Reading a nanobody interface one mutation at a time

A phenylalanine on a helix, next to a glutamine and surrounded by largely polar and charged residues, is the landmark of this site. It belongs to a bacterial RNA-binding S4 domain-containing protein, shown here possibly as a single domain.

Target sequence: MVSKKINKKRLDMVLVEKGLILSRSRAKAMIMAGKVLVNDMVVDKPGSLVDSLAAIIVKQDDNPYVSRGGLKLEKALKTLPICVKNLICLDIGASTGGFTDCLLQFGAKKVYAVDVGYGQLDWSLRKDERVVVIERTNIRNLAYETINEKVDMVVADTSFISLKTVIPAAEKFMGKGTDQGVSDK

Starting nanobody (VHH), 126 residues: QVQLVESGGGLVQAGDSLRLSCAASGRTDSIFTMAWFRQAPGKEREFVAAIGWYISRTYYADSVRGRFTISKDNAKNTVNLRMNSLKSEDTAIYYCAASDSPYNLRSLTAGQLDYWGQGTQVTVSS

Backbone model:
């Protein structure tokens, strides 16, 4: 008997072959976590055989930044005539670091990540030598000697009332021609 | 308006090392992500490795992790792929690709890459 052509393959292989997930190990992890839908149904076994024509959806955040704040700043950078390449930046209220991450990916020279909290900044940003982490610090209390240079750009993801406080406190770090990026919440 | 040219492919024996290079030209100031993909005969193009252009965040396919190293030289506008401990399964056309937008490297797909090189053949004999 001539063998039939079979268009079914392991789900973890199909995910990589279709370019939906970049590695088989990652594919197995995503499948086992219930993040993969085949024909609108969760399939949680990596070895499940699936039709090549099956509709496959991966529930995966495609955010390139450590937090959603990065997407807000990206939109502003792409919409406005703003270039951060080789700039020294101050990120007020850095939190997990979405704005910091965006500035770095767009080519910033250095980012001062200031936050009142502690330990929130993503580890990948902490280890980047262009990032100066300044935690447990309100911008109002930040001594000039801590930064000891003028910054080219200030970004803050804060409310209007907080802006009335933050912008005056940040002025001592600003040089001539310093740009500010602010996003509404 | 970015052009990518791969070099360094060739015929090698299993266990050998090879270094691929990708030269970017044109509007290189618009590049955010560089990646290597490969395509073996009869198979779909598959991800190999990626690197952020302005941030040294990297990601590797499981099949190459620990054997391949992606690196960049922004001054020369190049991305390199050092391939160690080559196997016959690594035989493919290797493509350099670039995106003019930031992407999550852990979920990077071929459809997110805006610019592609012509490819360089790597053949690994047993």
């Amino acid at each position: 008997m001539v063998s039939k052509k079979i268009n079914k393959k392991r789900l973890d292989m199909v995910l990589v072959e279709k370019g939906l997930i970049l590695s088989r190990s990652r594919a197995k992890a995503m499948i086992m976590a219930g993040k993969v839908l085949v024909n609108d149904m969760v399939v949680d076994k990596p070895g499940s055989l699936v039709d090549s024509l099956a509709a496959i959806i991966v529930k995966q955040d495609d955010n390139p930044y450590v937090s959603r704040g990065g997407l807000k700043l990206e939109k502003a950078l792409k919409t406005l005539p703003i270039c951060v390449k080789n700039l020294i930046c101050l990120d007020i209220g850095a939190s997990t670091g979405g704005f910091t991450d965006c500035l770095l990916q767009f080519g910033a020279k250095k980012v001062y990540a200031v936050d009142v909290g502690y330990g929130q900044l993503d580890w990948s940003l902490r280890k980047d030598e262009r990032v100066v982490v300044i935690e447990r610090t309100n911008i109002r209390n930040l001594a000039y000697e801590t930064i000891n240079e003028k910054v080219d750009m200030v970004v803050a993801d804060t409310s209007f009332i907080s802006l009335k406080t933050v912008i005056p406190a940040a002025e001592k770090f600003m040089g001539k021609g310093t740009d500010q990026g602010v996003s509404d919440k | 308006q970015v052009q990518l040219v791969e070099s360094g492919g060739g015929l090698v024996q299993a266990g050998d090392s090879l270094r691929l290079s990708c030269a970017a030209s044109g509007r290189t100031d618009s590049i955010f992500t560089m990646a290597w993909f490969r395509q073996a005969p009869g198979k779909e193009r598959e991800f190999v490795a990626a690197i952020g252009w302005y941030i040294s965040r990297t990601y590797y396919a499981d099949s190459v992790r620990g054997r391949f190293t992606i690196s960049k030289d922004n001054a020369k506008n190049t991305v390199n792929l050092r391939m160690n401990s080559l196997k016959s399964e690594d035989t493919a056309i290797y493509y350099c690709a670039a995106s003019d937008s930031p992407y999550n490297l852990r979920s990077l797909t071929a459809g997110q890459l805006d610019y592609w090189g012509q490819g360089t053949q790597v053949t690994v004999s047993s």

All structures and binding outcomes here came from computation, and none was measured. Numbering runs sequentially along each chain and follows no antibody scheme.

In the starting model, the binder's Phe32 (CDR1), Tyr54 and Ile55 (CDR2) and Pro102 (CDR3) gathered around the helix bearing target Gln105 and Phe106. Binder Arg57 paired with target Asp101, while CDR3 ran along the target loop from Asp61 to Pro64. Each design was compared with the template, meaning the best sequence up to that point.

1. P102L made a much poorer predicted binder than the starting template. Proline in this CDR3 position had rested against target Pro64 and Phe106, whereas the leucine design could not be placed on the target with confidence. Leucine is also hydrophobic, so the problem may have been its larger size or the loss of proline's backbone restraint.

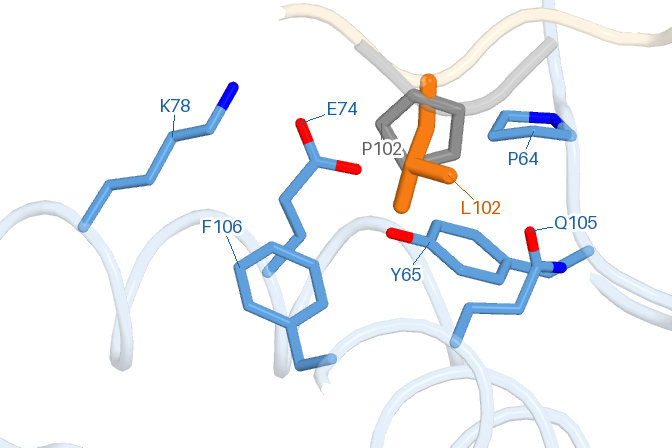
P102L near target Pro64, Tyr65 and Phe106, with the old side chain gray, the new one orange and target residues blue. Each close-up shows one of several predicted models, with close polar atoms joined by dashes; the discussion ignores those that don't recur across predictions.

2. With N104Y, predicted affinity was far lower. The CDR3 asparagine had hydrogen-bonded to the backbone of target Asp61 and Asn63 and lain against target Asp62. Tyrosine gave no reliable binding mode, perhaps because its ring was too bulky for such a close approach to the loop.

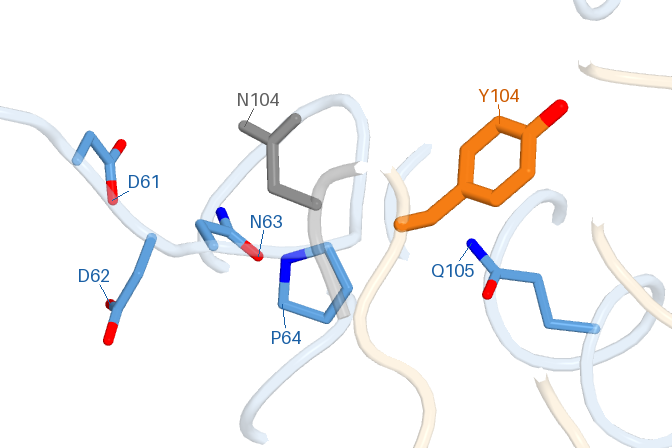
N104Y overlaid on the template's pose, beside target Asp61, Asp62 and Asn63.

3. P102D underperformed badly in silico, and its position on the target was uncertain. Aspartate would put a charge where proline had met the nonpolar rings of target Pro64 and Phe106. Since leucine had also fared poorly, the shared loss of a compact, rigid ring seemed the simplest explanation.

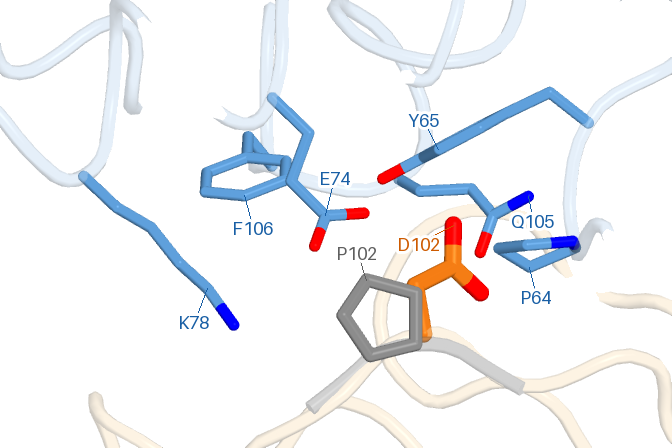
P102D overlaid on the template's pose, near target Pro64, Glu74 and Phe106.

4. F32Y raised predicted affinity and became the template. The CDR1 phenylalanine had touched target Gln105 and Phe106; tyrosine kept Phe106 and reached Lys85 instead of Gln105. Binder Asp29 gained a backbone hydrogen bond to that lysine, binder Tyr54 met target Phe106, and binder Pro102 met target Gln105. A polar tip plausibly suited this boundary between an aromatic ring and a charged residue.

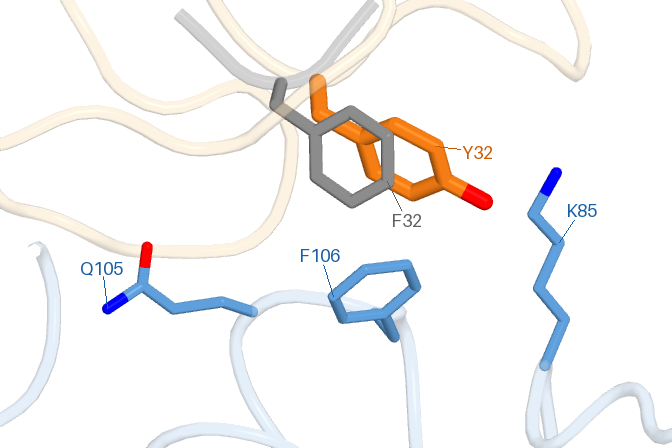
F32Y with target Lys85, Gln105 and Phe106.

5. N104Q left predicted affinity about level, so the template stayed. Glutamine still lay against target Asp62, but bonded to the backbone of Asn63 where the template's asparagine used Asp61. Binder Arg106 also settled against target Arg26. The loop apparently accommodated a slightly longer amide.

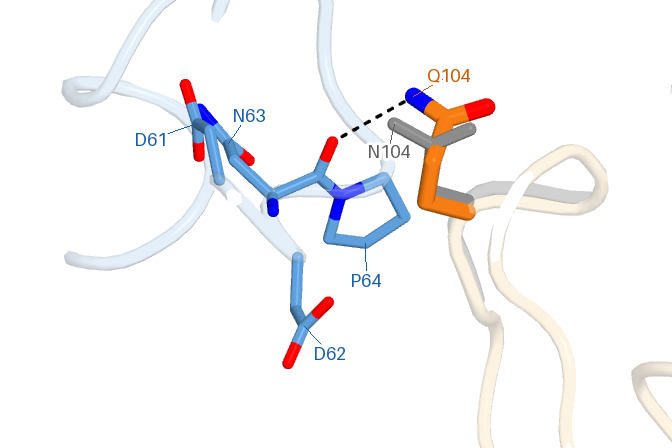
N104Q beside the target loop from Asp61 to Pro64.

6. L108W was a far poorer predicted binder. This CDR3 leucine had made no consistent contact with the target, yet tryptophan left no trustworthy pose. The contacts did not explain this, although a large indole might have disturbed how CDR3 folds against the nanobody itself.

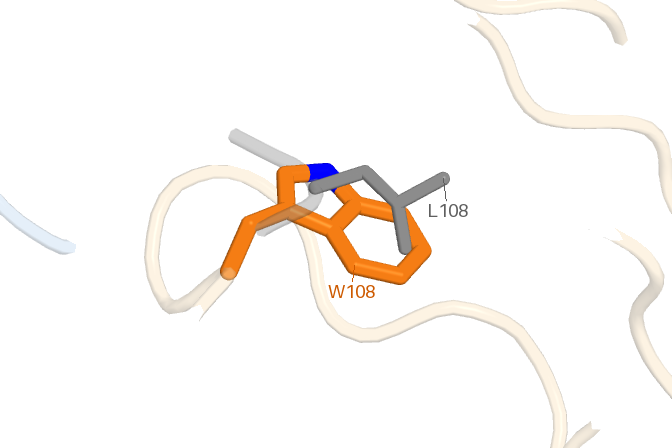
L108W, with no target residue near enough to be drawn.

7. P102L, now on the Tyr32 template, again lowered predicted affinity sharply. Proline here was nestled among target Pro64, Tyr65, Gln105 and Phe106, and leucine once more yielded no dependable complex. The change in CDR1 had evidently not relaxed the preference for proline.

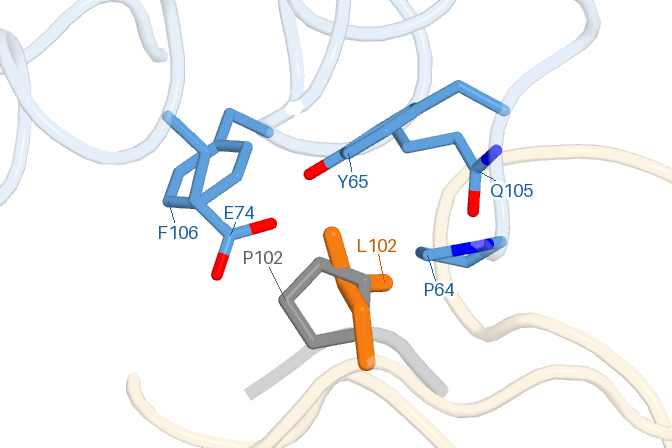
P102L among target Pro64, Tyr65, Gln105 and Phe106.

8. Y54E underperformed the template by a wide margin in silico. Glutamate retained the CDR2 tyrosine's contacts with target Gln105 and Gly107 and its backbone hydrogen bond to Arg130, but lost Lys85 and Phe106. Binder Tyr32 also parted from target Lys85, and binder Pro102 from target Gln105. No salt bridge formed despite the basic neighbours, so the carboxylate may have been partly buried without compensation.

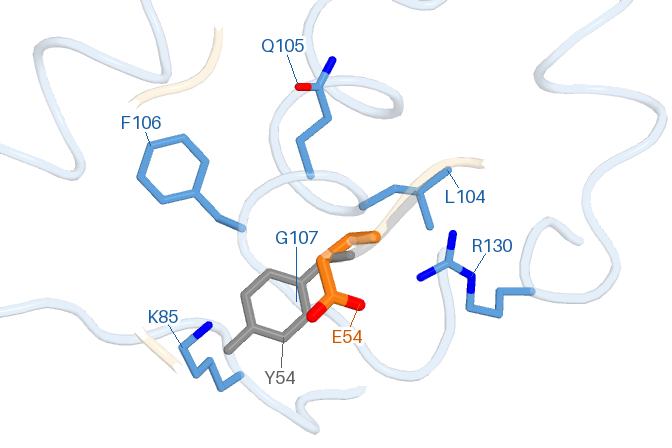
Y54E with target Lys85, Gln105, Phe106, Gly107 and Arg130.

9. Y32R performed about as well as the template in silico and was not kept. Arginine still leaned on target Phe106, but the contacts from binder positions 32 and 29 to target Lys85 disappeared. The binder's framework Asp62 gained hydrogen bonds to target Ser25. Arginine's long chain and flat, polar end could probably stand in for tyrosine against Phe106.

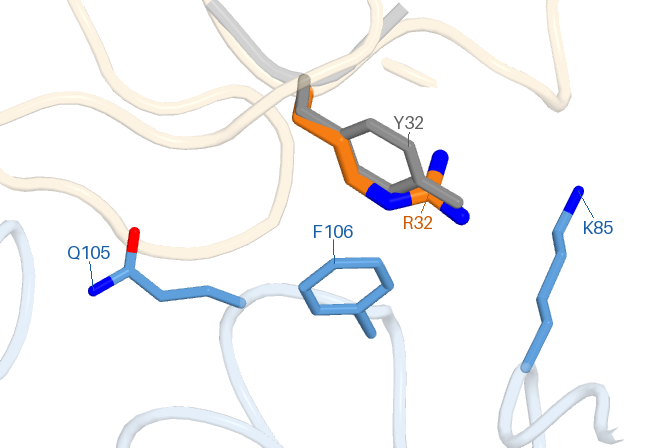
Y32R with target Lys85, Gln105 and Phe106.

10. For R57H, predicted affinity fell steeply. The CDR2 arginine had formed a salt bridge with target Asp101 and hydrogen bonds to Ser124 and the Pro64 backbone. Histidine, shorter and mostly neutral, held no lasting contact. The binder's CDR1 also lost target Lys85, and its Asn104 slipped off target Asp62, suggesting that arginine's reach and charge had steadied the wider interface.

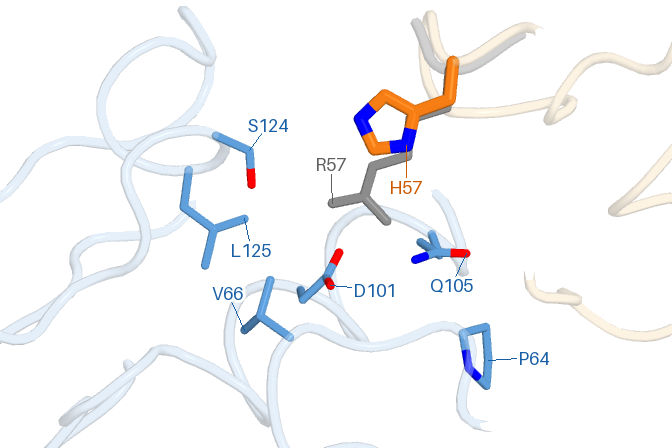
R57H near target Pro64, Asp101 and Ser124.

11. Y103R outperformed the template in silico and replaced it. Both the old and the new CDR3 side chain only grazed target Pro64, and the contact gained lay elsewhere, a hydrogen bond from binder Ser107 to target Gln60. Positive charge might have suited the nearby acidic target loop, but no salt bridge appeared and the cause remained unclear.

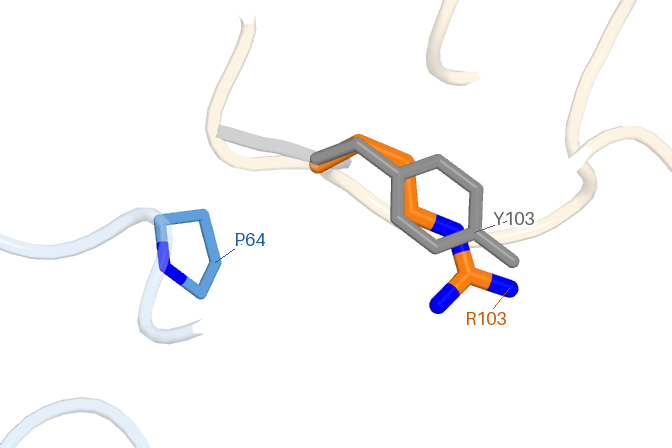
Y103R beside target Pro64.

12. S101D was a much poorer predicted binder than the new template. The CDR3 serine had hydrogen-bonded to target Lys78. Aspartate might seem a natural partner for lysine, but no convincing complex emerged. Target Glu74 lies nearby and could have repelled the added negative charge.

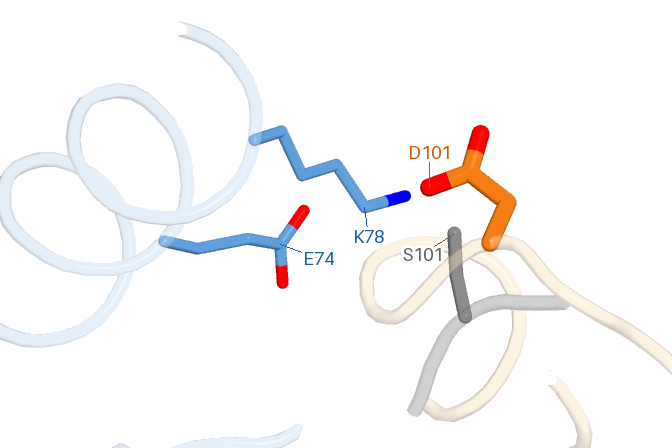
S101D overlaid on the template's pose, near target Glu74 and Lys78.

13. Y32S had lower predicted affinity. Serine gave up tyrosine's packing on target Lys85 and Phe106 and merely brushed Gln105. Binder Asp29 exchanged its backbone hydrogen bond to target Lys85 for a salt bridge, which was apparently not enough. Taken with phenylalanine and arginine, this suggested that the position did best with both reach and a polar end.

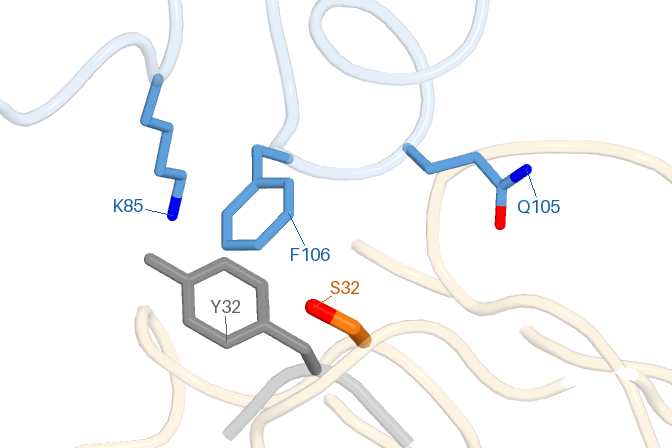
Y32S with target Lys85, Gln105 and Phe106.

14. N104S made little difference to predicted affinity, and asparagine was retained. Serine stayed against target Asp62 without the hydrogen bonds to the Asp61 and Asn63 backbone, while binder Arg57 regained its bond to target Ser124. With serine and glutamine tolerated but tyrosine not, modest size seemed to matter more than those loop bonds.

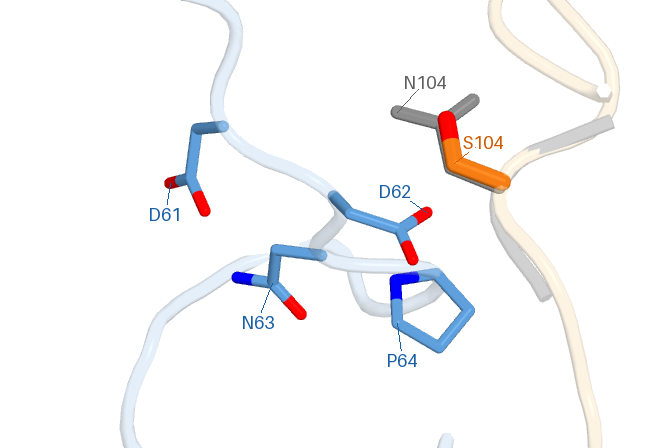
N104S beside target Asp61, Asp62 and Asn63.

15. L105V was neither a better nor a poorer predicted binder, leaving the template unchanged. The CDR3 leucine had no persistent target partner, and valine only skimmed target Leu22. Hydrogen bonds appeared from binder Tyr32 to target Lys85 and from binder Asp62 to target Ser25, without a clear benefit. This peripheral position seemed to accept a smaller aliphatic residue.

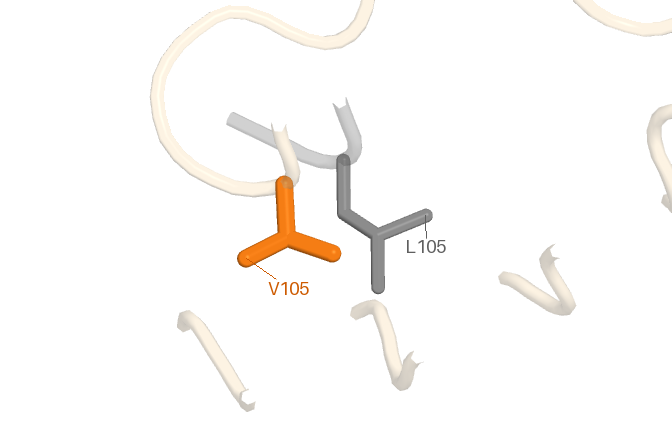
L105V, with no target residue within drawing range.

16. Y54N roughly matched the template in silico and was not adopted. Like glutamate, asparagine lost target Lys85 and Phe106 while keeping Gln105, Gly107 and Arg130, but it added a hydrogen bond to the Gln105 backbone. Elsewhere, binder Arg57 and Tyr59 bonded to target Ser124 and Ser23 respectively, while binder Tyr32 lost its packing on target Lys85 and binder Ser107 its bond to target Gln60. The ring therefore looked replaceable, and glutamate's penalty more likely came from its charge or fit.

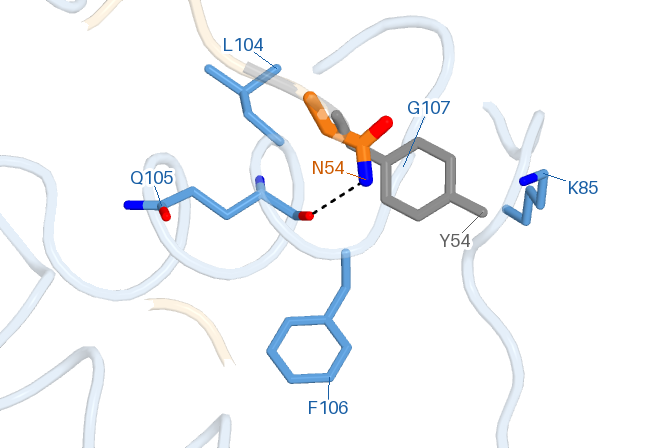
Y54N with target Lys85, Gln105, Phe106 and Gly107.

The best design overall was F32Y+Y103R. It was a far better predicted binder than the start, with a moderately confident modelled interface.

Final sequence: QVQLVESGGGLVQAGDSLRLSCAASGRTDSIYTMAWFRQAPGKEREFVAAIGWYISRTYYADSVRGRFTISKDNAKNTVNLRMNSLKSEDTAIYYCAASDSPRNLRSLTAGQLDYWGQGTQVTVSS

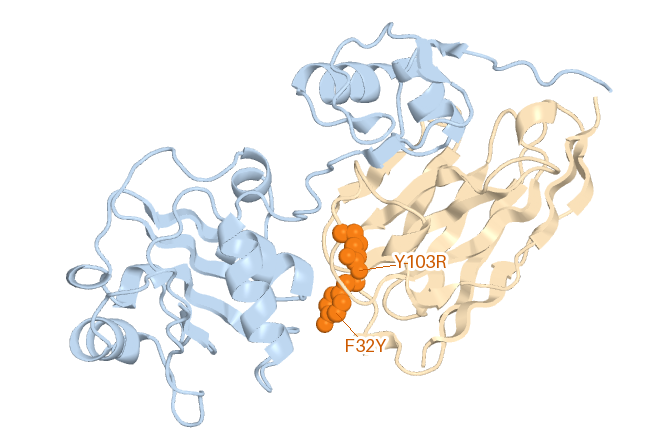
The final complex, with the target pale blue, the binder pale orange and the F32Y+Y103R side chains as orange spheres.

For this target, the predictions favored surrounding its Gln105 and Phe106 with proline at binder position 102, a large polar-tipped residue such as tyrosine or arginine at 32, and tyrosine or a neutral amide at 54. They also favored binder Arg57 reaching target Asp101 and binder Ser101 facing target Lys78. Along the target's acidic loop, a small or medium polar side chain suited binder position 104, and arginine was preferred to tyrosine at 103 for uncertain reasons.

The binder changes to avoid, according to the models, were replacing Pro102 or Arg57, shrinking position 32 to serine, placing acids at 54 or 101 even with lysines nearby, and adding bulky aromatics at 104 or 108.